# Designing a nanobody against GldC

Our target is the gliding motility protein GldC from Flavobacteriales: MKDEITKETTITLKVGLDENQVPVDMHWNASDGGGNGKCKAFMLSIWDEVDENTMRIDLWNKEMSVYDMQRFFHQTLLTMSDTFKNATGQENISNDIRKFADEFAKKTELLG

Our starting nanobody, numbered sequentially along the chain, is: EVQLVESGGGVVQPGRSLRLSCAASGFTISKYFMHWVRQAPGKGLEWIGNIFPFGLIFYNPSLKSLVTISRDDSTNTLYLQMNSLRAEDTAIYYCARSNSASNGNPLAPITSWGKGTLVTVSS

Folding the sequences together gives this model.
């Protein structure tokens, strides 16, 4: 198959490490004026097409609190439910993910 | 079939250096997170460090001045250079593979292990 590429863009994650190789300063950038910013955490998931395997890199800095991490996971679950629906059309399964995200927020007391 | 075969172990005098090799087959080493882990007699597993697919290297802080991890993608081989060896470095050294990495427990994501190679540091 020969798809034509009409535009390329680059997304960069810069990870600053301290002397103990712990992340202490992280920054993202998107080419073509797409934005940039500091971040306290990221979760990167990559589907390798040859091995059919998910590679994950999950890093956070020393300023990422437990509360921040709980909020990060909750928002991530909600976004994953939306992505799954958009990608597959499987609304029932997407709703199951969303229901778990709601239960996660309740159990971690994010709403109270 | 995923295989990891360590070599280069043996008896070495204190203060000397040693380079361990891990020949990988059944997968492309540069697409995975590769680790060195050791286990001293009667002790638990001690993570030494890893190398990411894009080449970033993390070390156990207590060992980082003594070891260097490297990877040769053309030969699909992982290396561990150890310097200024001490008696407490006597251990079985394992090569290992994971699909992920994080700040957390670096041993938790490991799913494939080599058989290990014994390093004995003694005079």

Every statement about binding here rests on a prediction, with structures and outcomes alike computed rather than measured.

## Trial 1: P53M and A101K

P53M and A101K, when placed in the starting design, shift predicted binding unfavorably. Beforehand, binder P53 rests against target M55, and the backbone of binder A101 hydrogen-bonds to the backbone of target R56 and D58. The variant cannot be placed reliably, so we have no new contacts to inspect. Either longer side chain might crowd this target strand. The starting design remains our best so far, the incumbent.

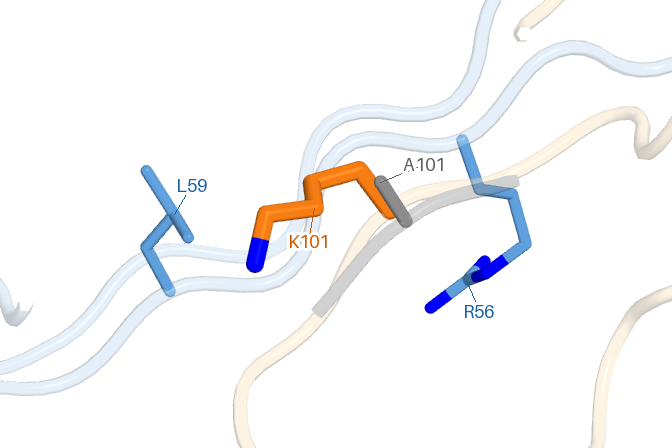
A101K near target R56 and L59, with the old side chain gray, the new one orange and the target's residues blue. Each close-up shows one of several predicted models, with close polar atoms joined by dashes; some don't hold up in repeat predictions, and the text doesn't count them.

## Trial 2: N99I and S102N

Should N99I and S102N be adopted, the target is expected to be held more weakly. Binder N99 hydrogen-bonds to target N53 and pairs backbones with target R56, while binder S102 lies against target D58 and W60. No trustworthy pose emerges for the variant. Isoleucine's side chain cannot form hydrogen bonds, which is a plausible cost, but we cannot separate the two replacements.

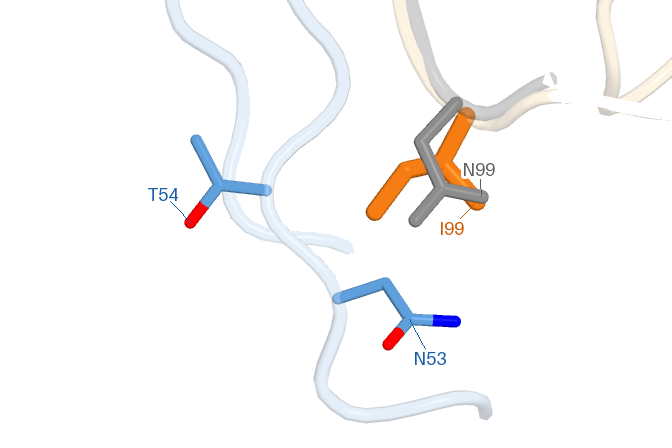
N99I beside target N53 and T54.

## Trial 3: N103P

Next we ask what N103P does, and predicted binding worsens. The asparagine touches target P23, L59 and W60, and hydrogen-bonds to the target backbone at D58 and W60. The variant's placement is uncertain, but proline has neither a backbone NH nor a side-chain amide, so it probably cannot sustain those bonds.

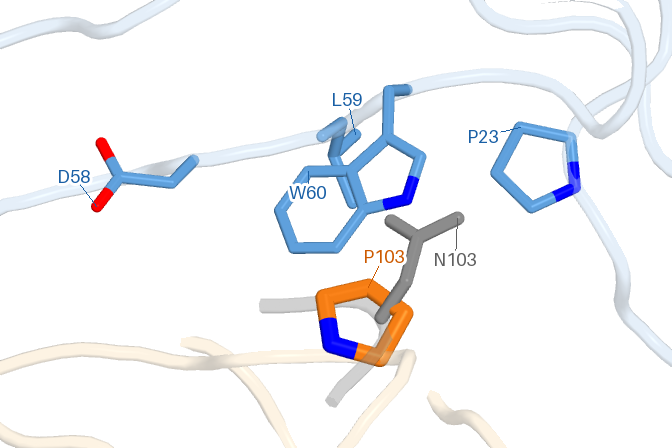
N103P among target P23, D58, L59 and W60.

## Trial 4: S100T and N103Q

If the binder is given S100T and N103Q, it is predicted to bind the target worse. Both replacements are conservative. Threonine adds a methyl where binder S100 meets target R56, and glutamine lengthens the side chain beside target P23 and W60. The amide may overshoot its partner, though without a dependable pose that is only a guess.

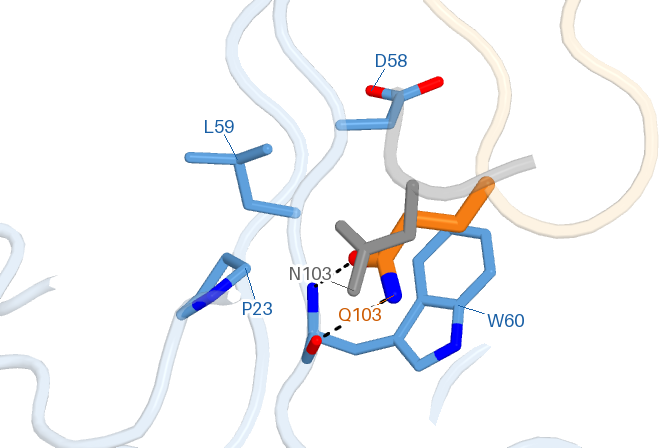
N103Q with target P23, D58, L59 and W60.

## Trial 5: F33E and N99Q

Against the incumbent, the variant with F33E and N99Q loses on predicted affinity. Binder F33 covers target M55 and I57, a hydrophobic surface where a carboxylate should be costly to bury. Lengthening binder N99 could also disturb its hydrogen bond to target N53. The prediction settles on no clear arrangement, so both explanations stay open, and we keep the starting design.

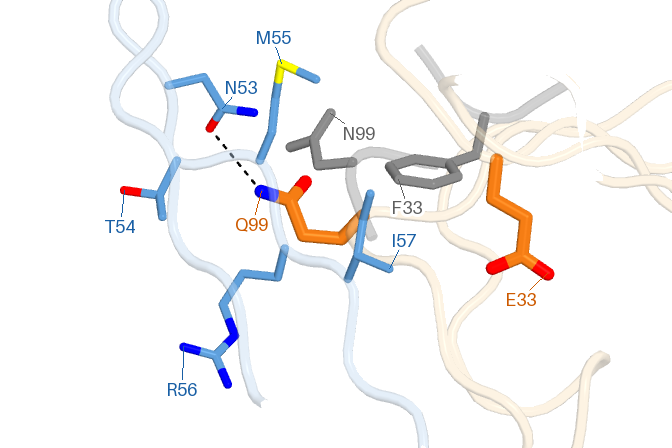
N99Q and F33E along target residues N53 to I57.

## Trial 6: S100Q and A101V

Placed in the incumbent, S100Q and A101V shift predicted binding favorably. Binder Q100 still lies against target R56 and now reaches target D58 with a hydrogen bond. Binder V101 keeps alanine's backbone bonds to target R56 and D58 and adds contact with target I57.

Elsewhere, the backbone of binder T28 gains a hydrogen bond to target D51, while binder Y32, I57 and K64 lose theirs to target D51, Q21 and E19, respectively. Valine favors strand conformations and may suit this pairing, but the credit belongs to the pair. We carry both forward.

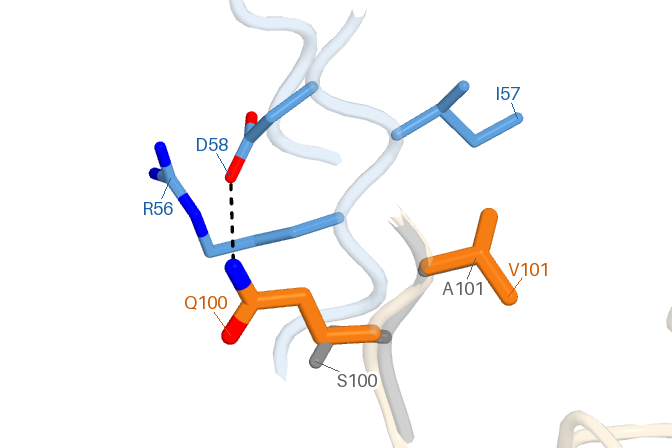
A101V and S100Q against target R56, I57 and D58.

## Trial 7: K31R

Should we adopt K31R, the target is predicted to be held more tightly. The lysine touches target D48 and D51 and forms a salt bridge with D48. Arginine preserves that bridge and exchanges the D51 contact for target V50 and M55. Its longer, flat-ended side chain apparently supplies the same charge with more hydrophobic contact. R31 joins the incumbent.

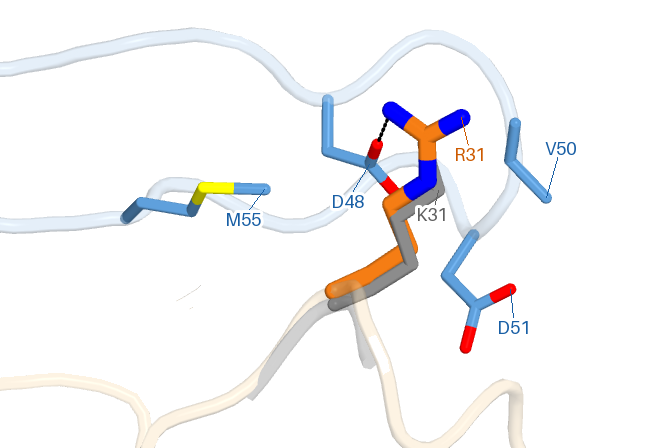
K31R near target D48, V50, D51 and M55.

## Trial 8: R31I and V101P

Now consider R31I and V101P: predicted binding worsens sharply. We get no reliable pose, so we reason from chemistry. Isoleucine cannot replace the salt bridge from binder R31 to target D48. Proline removes the backbone NH at binder position 101, where the loop pairs with target R56 and D58. Either loss could be serious.

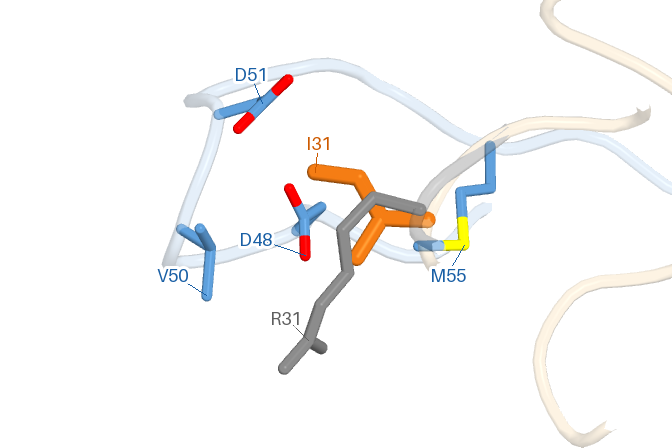
R31I, with the variant laid onto the earlier design's pose, near target D48, V50, D51 and M55.

## Trial 9: F52W and P109L

Given F52W and P109L, the binder is expected to bind the target better. Binder W52 sits on target I57, as the phenylalanine does, and its larger ring may cover that side chain more fully. Binder position 109, in CDR3, makes no lasting target contact as either proline or leucine, so any effect there is presumably indirect. The contacts do not tell us which matters, and both are kept.

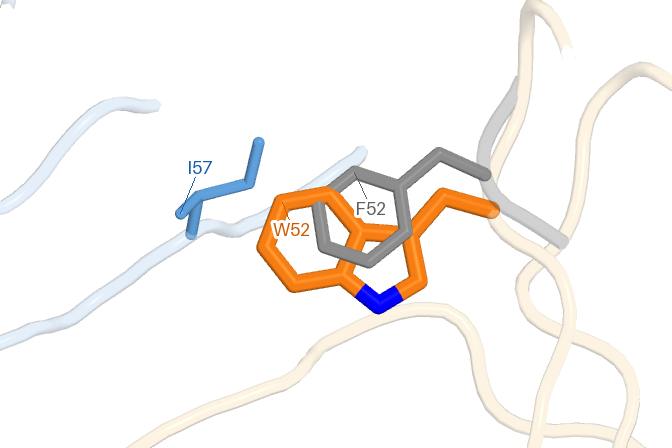
F52W beside target I57.

## Trial 10: F33M

The F33M variant loses to the incumbent on computed affinity. Binder F33 at this stage touches target I57. Methionine touches both target I57 and M55, while binder R31 loses its own contact with M55. Reaching another residue is evidently not enough, and the rigid ring may support this patch better than a flexible chain does. We keep F33.

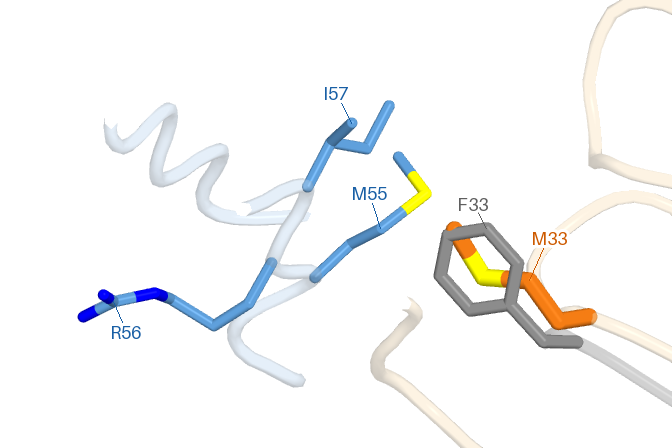
F33M next to target M55, R56 and I57.

## Trial 11: R31K and N103P

R31K and N103P, introduced into the incumbent, shift predicted binding very unfavorably. Binder K31 retains the salt bridge to target D48 but gives up target V50 and M55. Binder P103 still touches target L59 and W60, yet loses target P23 and the hydrogen bonds to the target backbone.

Binder T28 and Y32 also lose contacts with target D51, although binder F33 regains target M55. Trials 3 and 7 each favor the residue removed here, so both replacements probably contribute.

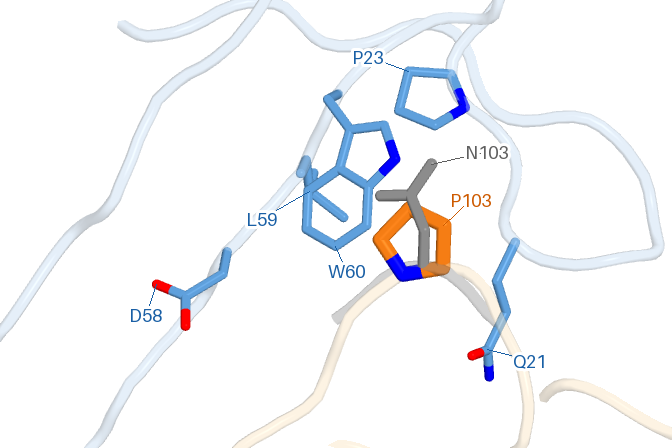
N103P with target Q21, P23, D58, L59 and W60.

## Trial 12: V101W and N103W

Should V101W and N103W be adopted, the predicted hold on the target is far weaker. Binder W101 keeps its backbone bonds but moves from target I57 to L59. Binder W103 keeps its interactions with target P23 and W60 and adds V22, while losing target L59 and the backbone bond to D58. Further away, binder R31 leaves target M55, and binder P61 leaves target N20. This much bulk may force the nanobody to sit differently.

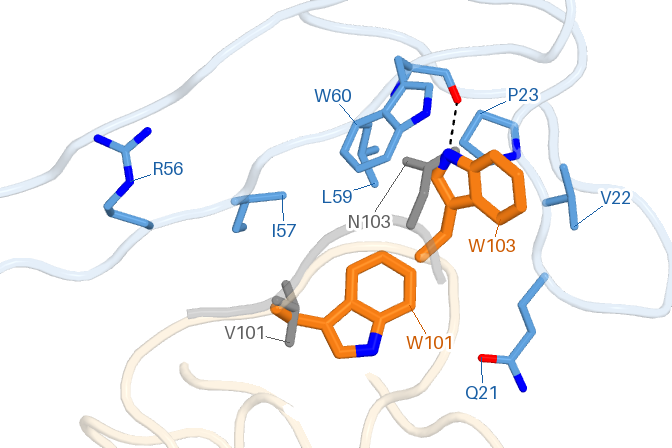
N103W and V101W among target V22, P23, I57, L59 and W60.

## Trial 13: T28N and S102V

We turn to T28N and S102V, with which modelled binding worsens. Binder N28 makes the same kinds of hydrogen bond to target D51 as threonine, and binder V102 meets target D58 and W60 as serine does. The contacts do not explain this result, and the incumbent stands.

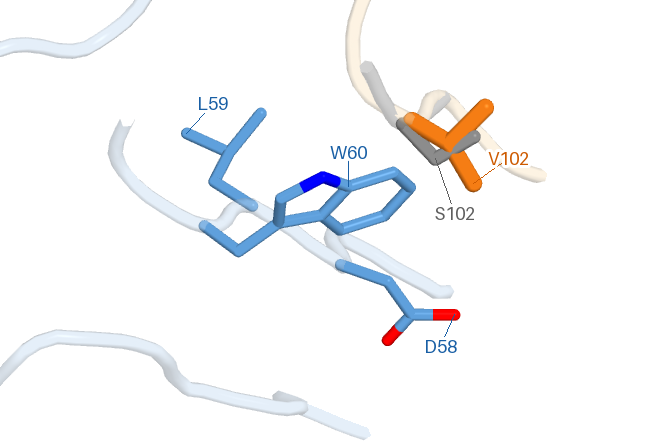
S102V near target D58, L59 and W60.

## Trial 14: L56E and Y59D

If the binder receives L56E and Y59D, it is predicted to bind the target better. Binder position 56 has no persistent target contact before or after. Binder position 59 hydrogen-bonds to target Q21 through its backbone, and aspartate preserves this. CDR2 becomes more acidic and less hydrophobic, but no new contact accounts for the gain. Both replacements enter the incumbent.

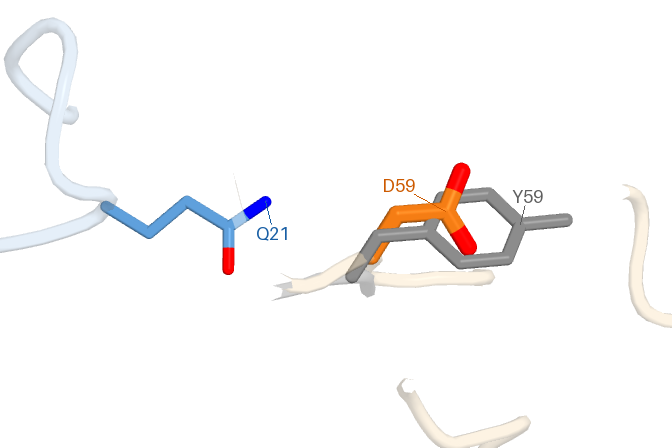
Y59D beside target Q21.

## Trial 15: N99V and N103G

Against the incumbent, the variant with N99V and N103G loses heavily on predicted affinity. Binder V99 keeps the backbone pairing with target R56 but lacks asparagine's hydrogen bonds to target N53 and T54. Binder G103 restores a backbone bond to target D58, absent from this incumbent, but loses its hold on target P23 and W60.

Binder T28 also releases target D51, and target M55 trades contact with binder R31 for F33. Backbone pairing alone seems insufficient without these side chains.

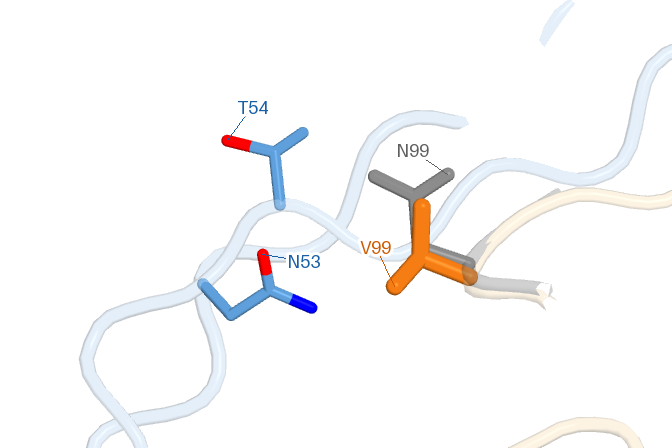
N99V next to target N53 and T54.

## Trial 16: Y32K

Y32K, when placed in the incumbent, shifts computed binding unfavorably. The tyrosine lies against target D51 and N53 and hydrogen-bonds to D51. Lysine makes a salt bridge with target D51 and a hydrogen bond to N53, and binder N103 regains its backbone bond to target D58. However, binder T28 loses its bonds to target D51, and binder R31 fits less closely against target D48. The new charge pair seems to come at its neighbors' expense.

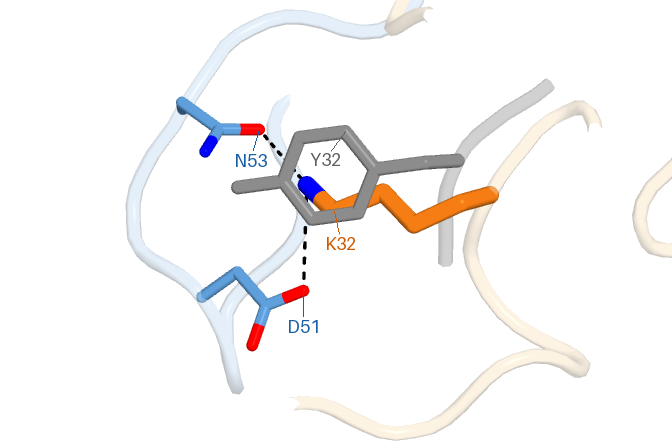
Y32K with target D51 and N53.

## Trial 17: F54Y and N99H

Should we take F54Y and N99H, the target is expected to be held more weakly. Binder F54 only grazes target I46 and I57, and tyrosine finds no stable contact. Binder H99 keeps the backbone bond to target R56 and leans on target N53 and M55, but loses the hydrogen bonds to target N53 and T54.

CDR1 rearranges too. Binder R31 bridges to target D51 and loosens against D48, binder Y32 gains interactions with target N53 and M55, and binder T28 lets go of target D51. Losing asparagine's bonds is a plausible cause, though F54Y may contribute. Neither replacement is kept.

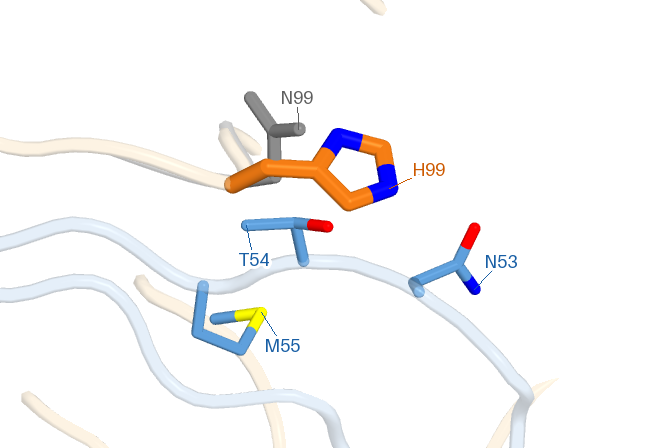
N99H near target N53, T54 and M55.

## The design with K31R, F52W, L56E, Y59D, S100Q, A101V and P109L

The incumbent from trial 14 is our best design overall. It is predicted to bind far better than the start, with moderate confidence in the modelled interface.

Its sequence is: EVQLVESGGGVVQPGRSLRLSCAASGFTISRYFMHWVRQAPGKGLEWIGNIWPFGEIFDNPSLKSLVTISRDDSTNTLYLQMNSLRAEDTAIYYCARSNQVSNGNPLALITSWGKGTLVTVSS

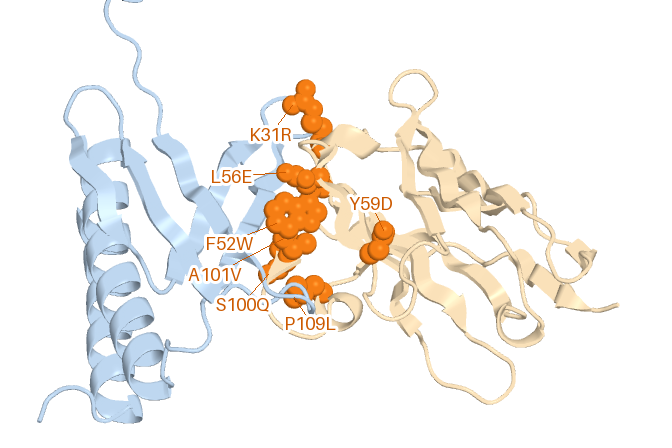
The whole final complex, with the target pale blue, the binder pale orange and the side chains that differ from the start as orange spheres.

So what does GldC want from a binder? The predictions favor a CDR3 that pairs with the target backbone at R56 and D58 through binder positions 99 and 101. They favor asparagine at both ends of this stretch, with binder N99 bonding to target N53 and T54, and binder N103 to target W60. Between them, the preferred binder residues are Q100, a compact hydrophobic V101 and a small S102, although only position 103 in this stretch is tested alone.

In CDR1, the predictions favor arginine at 31 to reach target D48, V50 and M55, with binder T28 and Y32 hydrogen-bonding to target D51. Aromatic rings at binder 33 and 52 cover target I57, and binder P53 covers target M55. Binder F58 and the backbone of binder D59 hold the edge at target Q21. Acidic residues at binder 56 and 59 are favored together, for reasons the contacts leave open.

The predictions argue against proline at binder 103, and against trading the rings at 32 and 33 for lysine and methionine. With less certainty, because the replacements come in pairs, they also discourage proline at 101, tryptophan at 101 and 103, a charge at 33, and giving up either the charge at 31 or the asparagine at 99.